# Shaping a helical minibinder against an Actinomycetota cupin

A tryptophan set in a helix was the most distinctive residue of this site, which was otherwise built mostly from strands and loops. The target was a cupin from Actinomycetota, possibly a single domain of a larger protein, and the starting design was a 75-residue minibinder. All structures and binding effects here were model predictions, and experiments might show something different.

Target sequence: MKPELKSLDEPDQTPDLPRSIVQVVTLDGHSIMRLELEEGWRWSNDWRPVVKTASCRVPHDGLILSGTLHFEMDDGSSIDCTPGTVYSIPAGHDAWVVGAEPVRAIHWSHPSSK

Starting binder: SLDLSDNELWNILKQMLYNQIAFEKYSEKNPELAEIYERFLELLDEDPEKAVEFLRKHPDFIEEFLKAVRKYYKQ

This is the structural model for those sequences.
């Protein structure tokens, strides 16, 4: 219908999650998240105490801007996501920053998990 | 809402997971909401699709959660 404009520099939400900066905008039911994850960040160490699920249950579509983010799926498969890569990660995973460089990434929801 | 899309429900689910602190802060006077949220987390840990269906059937819970989140961010 009408165009909608938002800026990640003026986010709708800034979830208070450890060792990170998370900035979220929501556009017509879709969320776009910019995140910065510190060196040594690991979901199971740093976010699980707040989120309280055994592994991350949120699927991600995303893009790495800098740093390397490793995902380990519940089934044991894994990938390294490096700058410029676009990825689709199913629910049920752990994740961590690889190396000394912080991760900067954009995550978004896509129209269907199907 | 009557006709929340799957994508809208998944976005709400993300908000619930990432804003648990905001919800806890602004729901502590309503233990019924806390029990509903714990049930949601149990379903989510078991099977995310079940958690999405749970949200579809509980629009009042969605509204109260989003209200708590808005209060936390001063909206």
């Amino acid at each position: 219908m009408k165009p909608e404009l938002k800026s990640l520099d003026e986010p709708d939400q800034t979830p208070d999650l450890p060792r990170s900066i998370v900035q979220v905008v929501t556009l017509d039911g879709h969320s776009i998240m910019r995140l910065e994850l510190e060196e040594g960040w690991r979901w199971s160490n740093d976010w699980r105490p707040v989120v309280k699920t055994a592994s991350c249950r949120v699927p991600h579509d995303g893009l790495i801007l800098s740093g390397t983010l490793h995902f380990e799926m519940d089934d044991g498969s894994s990938i390294d996501c490096t700058p410029g890569t676009v990825y689709s990660i199913p629910a049920g995973h752990d994740a961590w920053v690889v190396g000394a460089e912080p991760v900067r990434a954009i995550h978004w929801s896509h129209p269907s998990s199907k | 809402s009557l006709d929340l899309s799957d994508n809208e429900l998944w976005n709400i689910l993300k908000q619930m997971l990432y804003n648990q602190i905001a919800f806890e802060k602004y729901s502590e006077k309503n233990p019924e909401l806390a029990e509903i949220y714990e049930r949601f987390l149990e379903l989510l840990d078991e099977d995310p699709e079940k958690a999405v269906e749970f949200l579809r059937k509980h629009p009042d819970f969605i509204e109260e959660f989003l209200k708590a989140v808005r209060k936390y961010y001063k909206q």

Each round altered the best design so far, called the parent, and was judged against it. Every substitution was in the binder.

## Round 1: Gln20Ala

Gln20Ala was predicted to boost binding and became the parent. The starting design had no reliable placement on the target, whereas this variant docked with Ala20, on helix 1, against target Val50. A small nonpolar side chain probably suited that valine better than a long polar one.

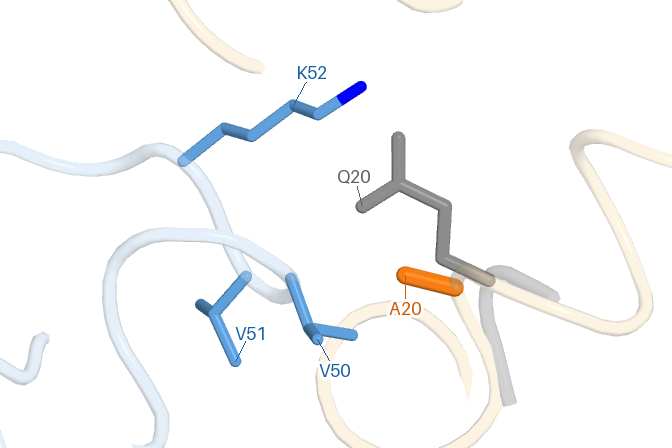
Gln20Ala near target Val50, Val51 and Lys52, with the old side chain gray, the new one orange and target residues blue. These views use one predicted model apiece and draw its polar contacts as dashes; the description keeps to bonds found in a majority of the models.

## Round 2: Asn19Lys + Glu24Asp

Asn19Lys + Glu24Asp was predicted to diminish binding sharply and was discarded. In the parent, Asn19 hydrogen-bonded to target Gln13 and Glu24 formed a salt bridge with target Lys52; the variant could not be placed with confidence. Lysine is longer than asparagine and aspartate shorter than glutamate, so either could have upset the fit.

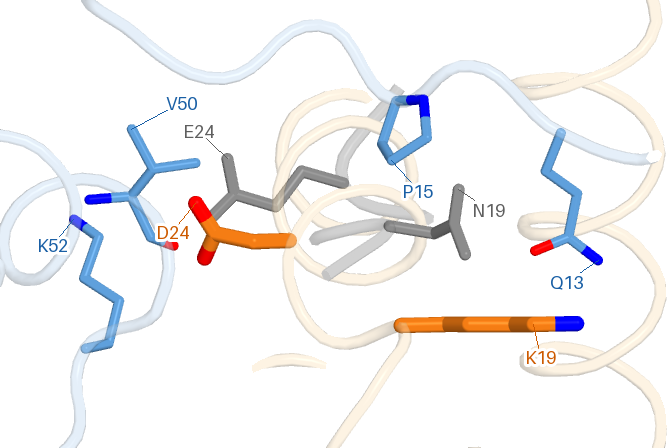
Asn19Lys + Glu24Asp with target Gln13, Pro15, Val50 and Lys52.

## Round 3: Glu24Val

Glu24Val diminished predicted binding, so the parent stayed. Valine could not pair with target Lys52, and the docking again became uncertain. Its branched side chain also suits helices poorly, so the lost charge was only one possible cause.

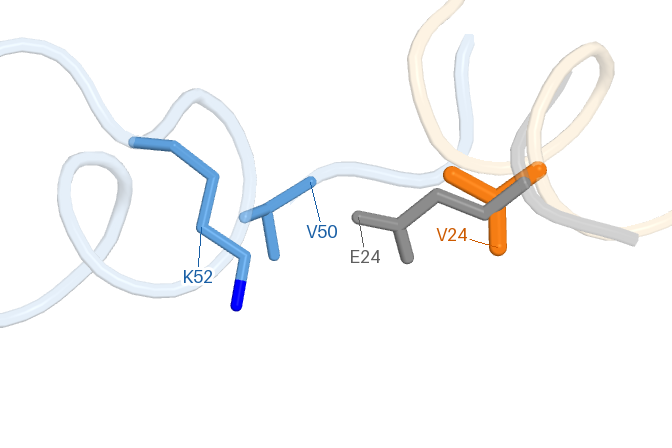
Glu24Val beside target Val50 and Lys52.

## Round 4: Glu24Gln

With Glu24Gln, predicted binding was essentially unchanged, and the parent was kept. A hydrogen bond to the backbone of target Val50 replaced the salt bridge. Elsewhere, binder Leu17 gained contact with target Val58, while binder Asn11 lost its hydrogen bond to target Ser109. A negative charge at position 24 therefore seemed dispensable.

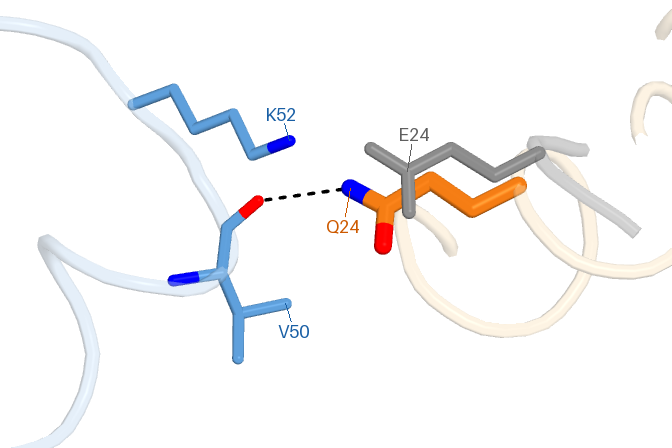
Glu24Gln beside target Val50 and Lys52.

## Round 5: Tyr18Met + Asp45Ala

Tyr18Met + Asp45Ala was predicted to diminish binding greatly and was dropped. Binder Tyr18 had nestled among target Pro15, Leu17, Met33 and Trp47, a hydrophobic patch well suited to an aromatic ring. Asp45, on binder helix 2, had lain against target Thr53 and Ala54, hydrogen-bonded to the latter's backbone, and held target Arg57 through a salt bridge and a backbone hydrogen bond.

No convincing complex remained. Both residues looked like anchors, but changing them together hid how much each mattered.

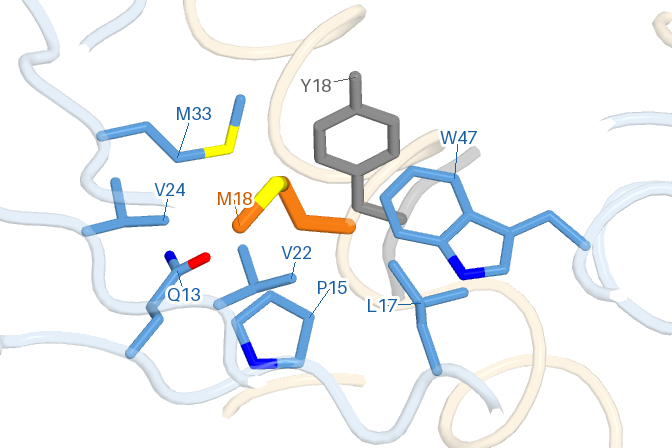
Tyr18Met, with the variant laid onto the parent's pose, among target residues including Pro15, Leu17, Met33 and Trp47.

## Round 6: Lys14Phe

A predicted boost in binding followed Lys14Phe, which was carried forward. The lysine had rested only on target Val58, while the phenylalanine also reached target Ser31, Met33, Trp108 and Ser109. Filling this largely nonpolar surface with an uncharged ring was the likely benefit. Nearby, binder Asn11 settled against target Gly29 and His30 and hydrogen-bonded to the backbone of target Ser31, although binder Gln15 lost its hydrogen bond to target Gln13.

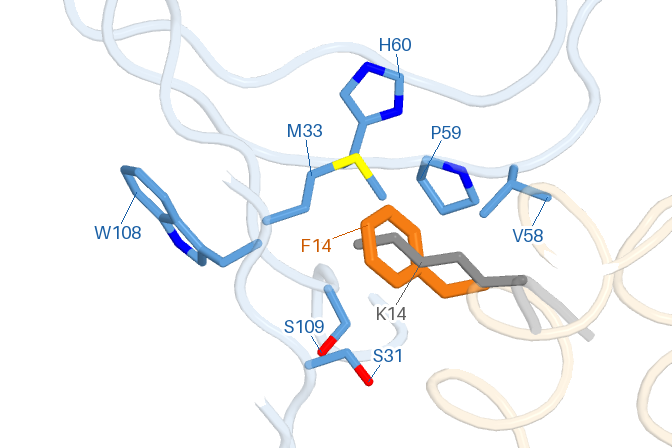
Lys14Phe among target residues including Ser31, Met33, Val58, Trp108 and Ser109.

## Round 7: Gln15Leu + Leu17Gln

Gln15Leu + Leu17Gln was predicted to boost binding, and both substitutions entered the parent. Binder Gln15 had only grazed target Gln13 and Ser31, whereas leucine sat against that serine. At binder position 17, glutamine kept the contacts with target Val51 and Val58 but lost the one with Cys56. The closer fit at position 15 may have helped, though neither change was tested alone.

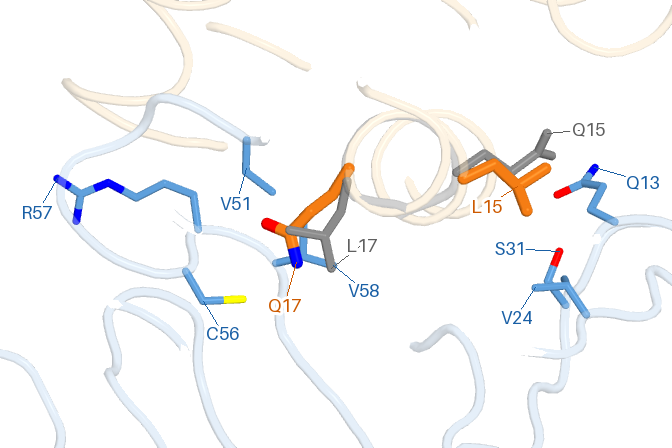
Gln15Leu + Leu17Gln with target residues including Gln13, Ser31, Val51, Cys56 and Val58.

## Round 8: Asn19Asp

Asn19Asp was predicted to diminish binding and was not kept. The hydrogen bond to target Gln13 disappeared, leaving only glancing contact with that residue and target Pro15. Aspartate matches asparagine in size, but its negative charge may have been unwelcome beside a target loop carrying Asp12 and Asp16.

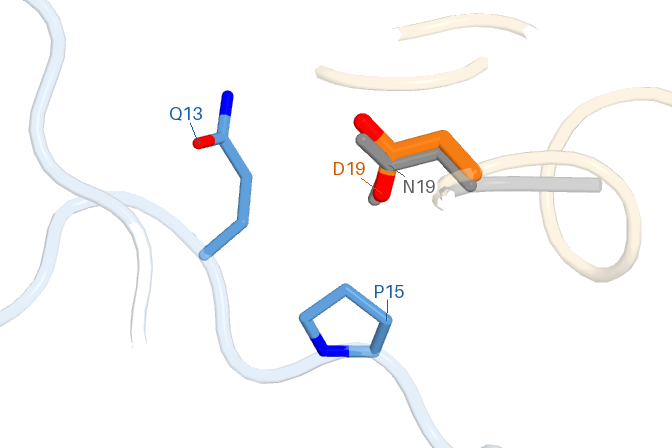
Asn19Asp beside target Gln13 and Pro15.

## Round 9: Leu2Asn

Leu2Asn left predicted binding about the same, and the parent stood. Neither side chain made lasting contact with the target from this loop at the binder's amino terminus, consistent with the neutral result.

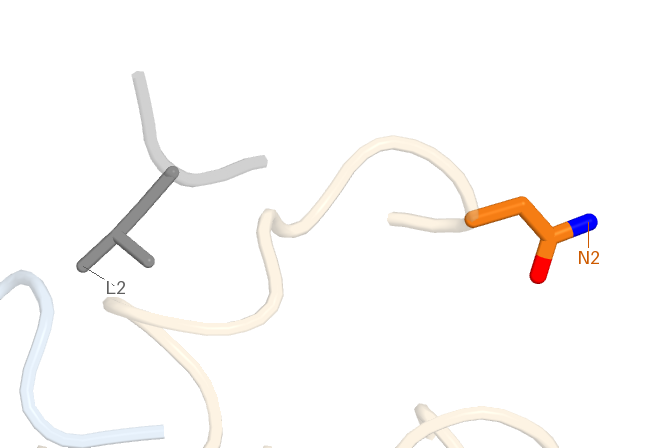
Leu2Asn, with the old binder laid onto the new pose and no target residue close enough to draw.

## Round 10: Pro48Phe

Predicted binding diminished with Pro48Phe, so proline stayed. On binder helix 3, Pro48 had only brushed target Arg57 and Ala91. Phenylalanine lay against target Pro59 and Ala91, and binder Tyr18 gained contact with target Pro15. These added contacts did not explain the loss; perhaps the rigid proline helped set the binder's local shape.

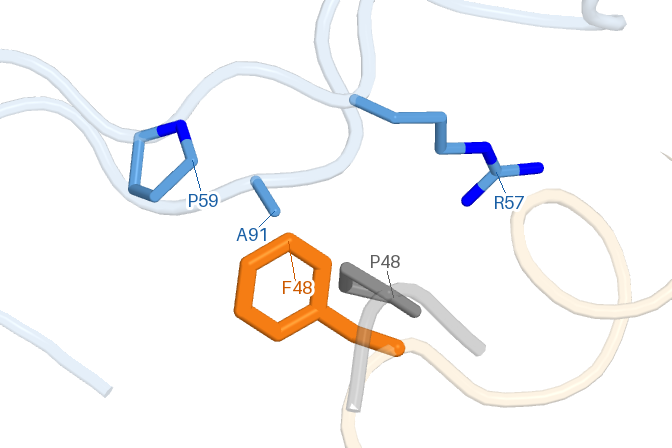
Pro48Phe near target Arg57, Pro59 and Ala91.

## Round 11: Leu2Glu + Glu49Gln

Leu2Glu + Glu49Gln made no appreciable difference to predicted binding and was set aside. Binder position 2 still had no stable partner, and position 49 gave up only a marginal contact with target Lys114. Binder Pro48 settled against target Arg57, without evident benefit.

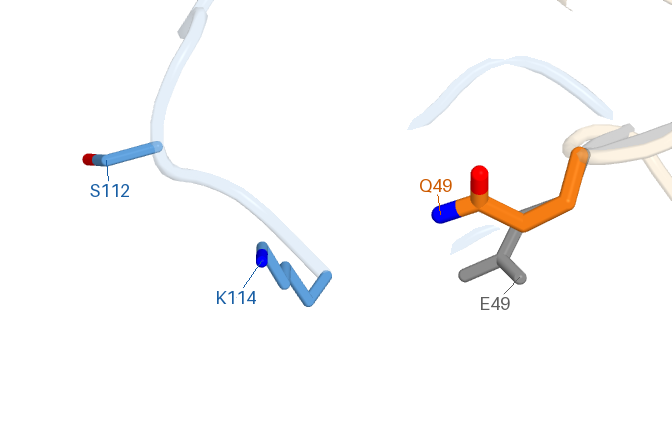
Glu49Gln near target Ser112 and Lys114.

## Round 12: Leu41Ile + Tyr72Arg

Together, Leu41Ile + Tyr72Arg were predicted to boost binding, giving a new parent. On binder helix 2, Leu41 had skimmed target Val51, Lys52 and Thr53, whereas isoleucine rested on the lysine. On helix 4, Tyr72 had touched and hydrogen-bonded to target Asp16; arginine formed a salt bridge with it and a hydrogen bond to the backbone of target Thr14.

Binder Tyr18 and Asn19 also gained contact with target Pro15, while binder Asp45 lost its packing against target Ala54. A positive charge plausibly suited the acidic loop, but its share of the gain could not be separated.

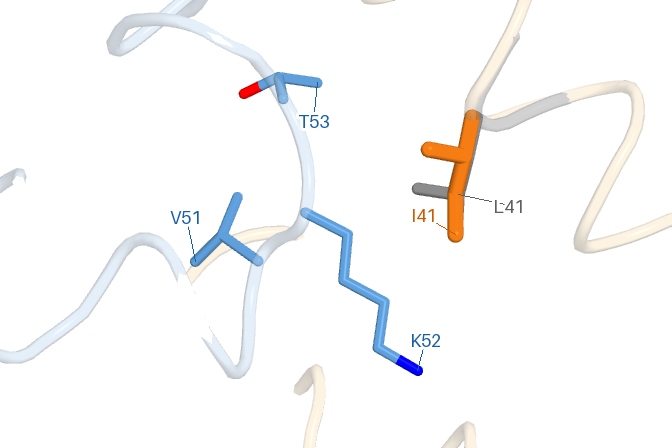
Leu41Ile beside target Val51, Lys52 and Thr53.

## Round 13: Ala20Gly + Pro48Glu

Ala20Gly + Pro48Glu was predicted to diminish binding and was rejected. Binder Glu48 contacted target Ala91 and formed a salt bridge with target Arg57, but binder Asp45 lost both its salt bridge and its backbone hydrogen bond to that arginine. The two carboxylates may have competed for one partner.

Gly20 kept alanine's faint contact with target Val50, lost that with Val51, and may have loosened the helix. Binder Asn19 also slipped off target Pro15. New backbone-mediated hydrogen bonds, from binder Leu44 to target Arg57 and binder Tyr73 to target Thr14, did not compensate.

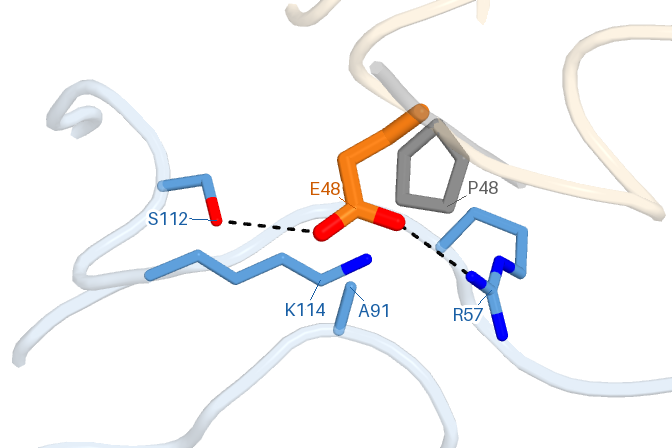
Pro48Glu with target Arg57, Ala91, Ser112 and Lys114.

## Round 14: Gln17Leu + Ala20Tyr

Gln17Leu + Ala20Tyr greatly diminished predicted binding, and the parent was retained. Binder Leu17 touched target Val51 and Val58 just as glutamine had, and Tyr20 pressed against target Val50. However, binder Ile21 lost that valine, binder Glu24 lost its salt bridge to target Lys52, and binder Asn19 left target Pro15. Binder Pro48 and Tyr73 gained contacts with target Arg57 and Thr14, respectively.

Since earlier parents had tolerated Leu17, crowding by the tyrosine was the likelier cause, although it was not isolated.

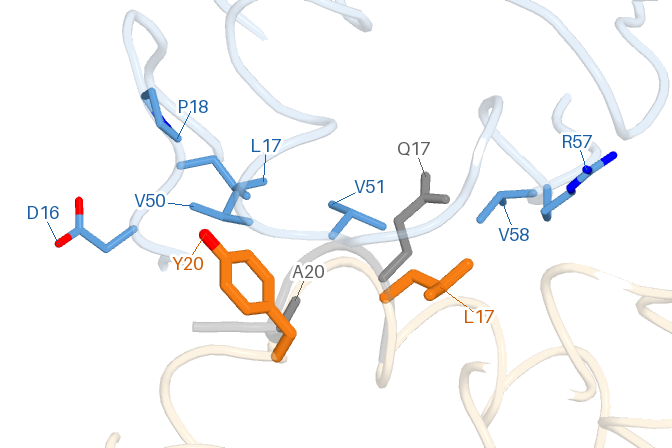
Gln17Leu + Ala20Tyr with target residues including Val50, Val51, Arg57 and Val58.

## Round 15: Asn19Asp + Glu49Ser

Asn19Asp + Glu49Ser was predicted to diminish binding severely and went no further. This time binder Asp19 kept the hydrogen bond to target Gln13 and the contact with target Pro15. Binder Arg72, however, lost its salt bridge to target Asp16, while binder Tyr73 gained a hydrogen bond to the backbone of target Thr14. Position 49 lost only a light touch on target Ser112.

An unfavorable charge near the acidic loop would fit both Asn19Asp rounds better than a missing hydrogen bond, though Glu49Ser may have added to this loss.

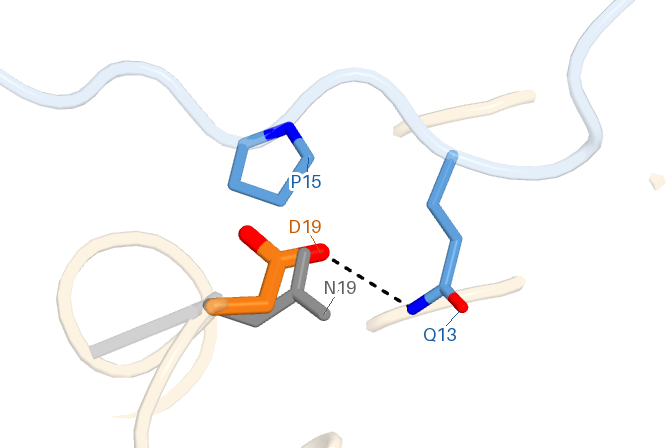
Asn19Asp with target Gln13 and Pro15.

## Round 16: Phe14Met + Glu24Gly

Phe14Met + Glu24Gly was predicted to boost binding and was adopted. Methionine, hydrophobic but more flexible than phenylalanine, kept the contacts with target Met33, Val58, Trp108 and Ser109. Gly24 gave up the salt bridge to target Lys52 and found no steady replacement. Elsewhere, binder Asn11, Tyr18 and Pro48 gained packing against target Ser31, Val22 and Ala91, respectively. The binder may have seated itself more closely, but neither substitution could be credited alone.

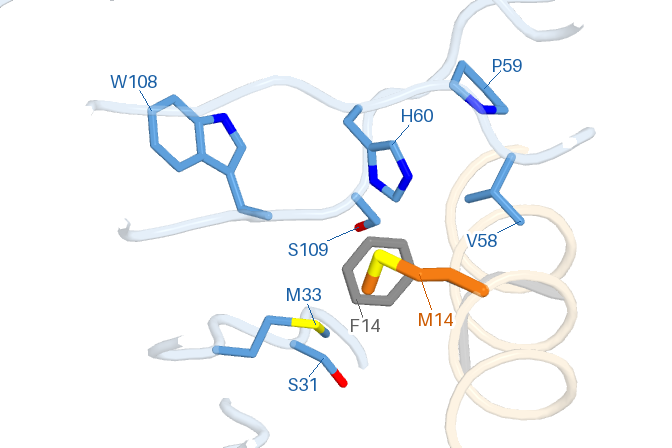
Phe14Met among target residues including Met33, Val58, Trp108 and Ser109.

## The resulting design

The best design came from round 16 and carried Lys14Met + Gln15Leu + Leu17Gln + Gln20Ala + Glu24Gly + Leu41Ile + Tyr72Arg relative to the start. It was predicted to bind far better than the starting design, with a confidently modelled interface.

Final binder: SLDLSDNELWNILMLMQYNAIAFGKYSEKNPELAEIYERFIELLDEDPEKAVEFLRKHPDFIEEFLKAVRKRYKQ

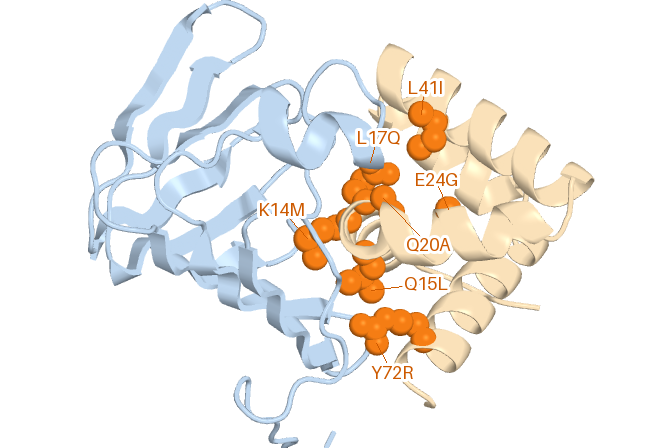
The whole final complex, with the target pale blue, the binder pale orange and side chains that differ from the start as orange spheres.

## What this target wanted from a binder

The predictions favored a hydrophobic center on binder helix 1. Position 14 suited phenylalanine or methionine against target Met33, Val58 and Trp108. Binder Tyr18 covered the patch around target Trp47 and, in the final model, hydrogen-bonded to target His107. A small alanine at position 20 and its neighbor Ile21 met target Val51 and Val50. Binder Trp10 and Leu13, never varied, extended the packing to target Pro59 and Val58.

Around that center, the favored designs matched polar partners. Binder Asn11 hydrogen-bonded to target Gly29, Ser31 and Ser109, and a neutral Asn19 to target Gln13. Binder Asp45 paired with target Arg57, and binder Arg72 with target Asp16. Binder Leu15, Gln17, Ile41 and Arg72 were supported only as members of pairs, and position 24 needed no salt bridge.

The predictions disfavored aspartate at binder position 19, valine at 24, phenylalanine at 48 and the joint loss of Tyr18 and Asp45. With less certainty, paired substitutions also argued against tyrosine or glycine at position 20, and against a second acid competing for target Arg57.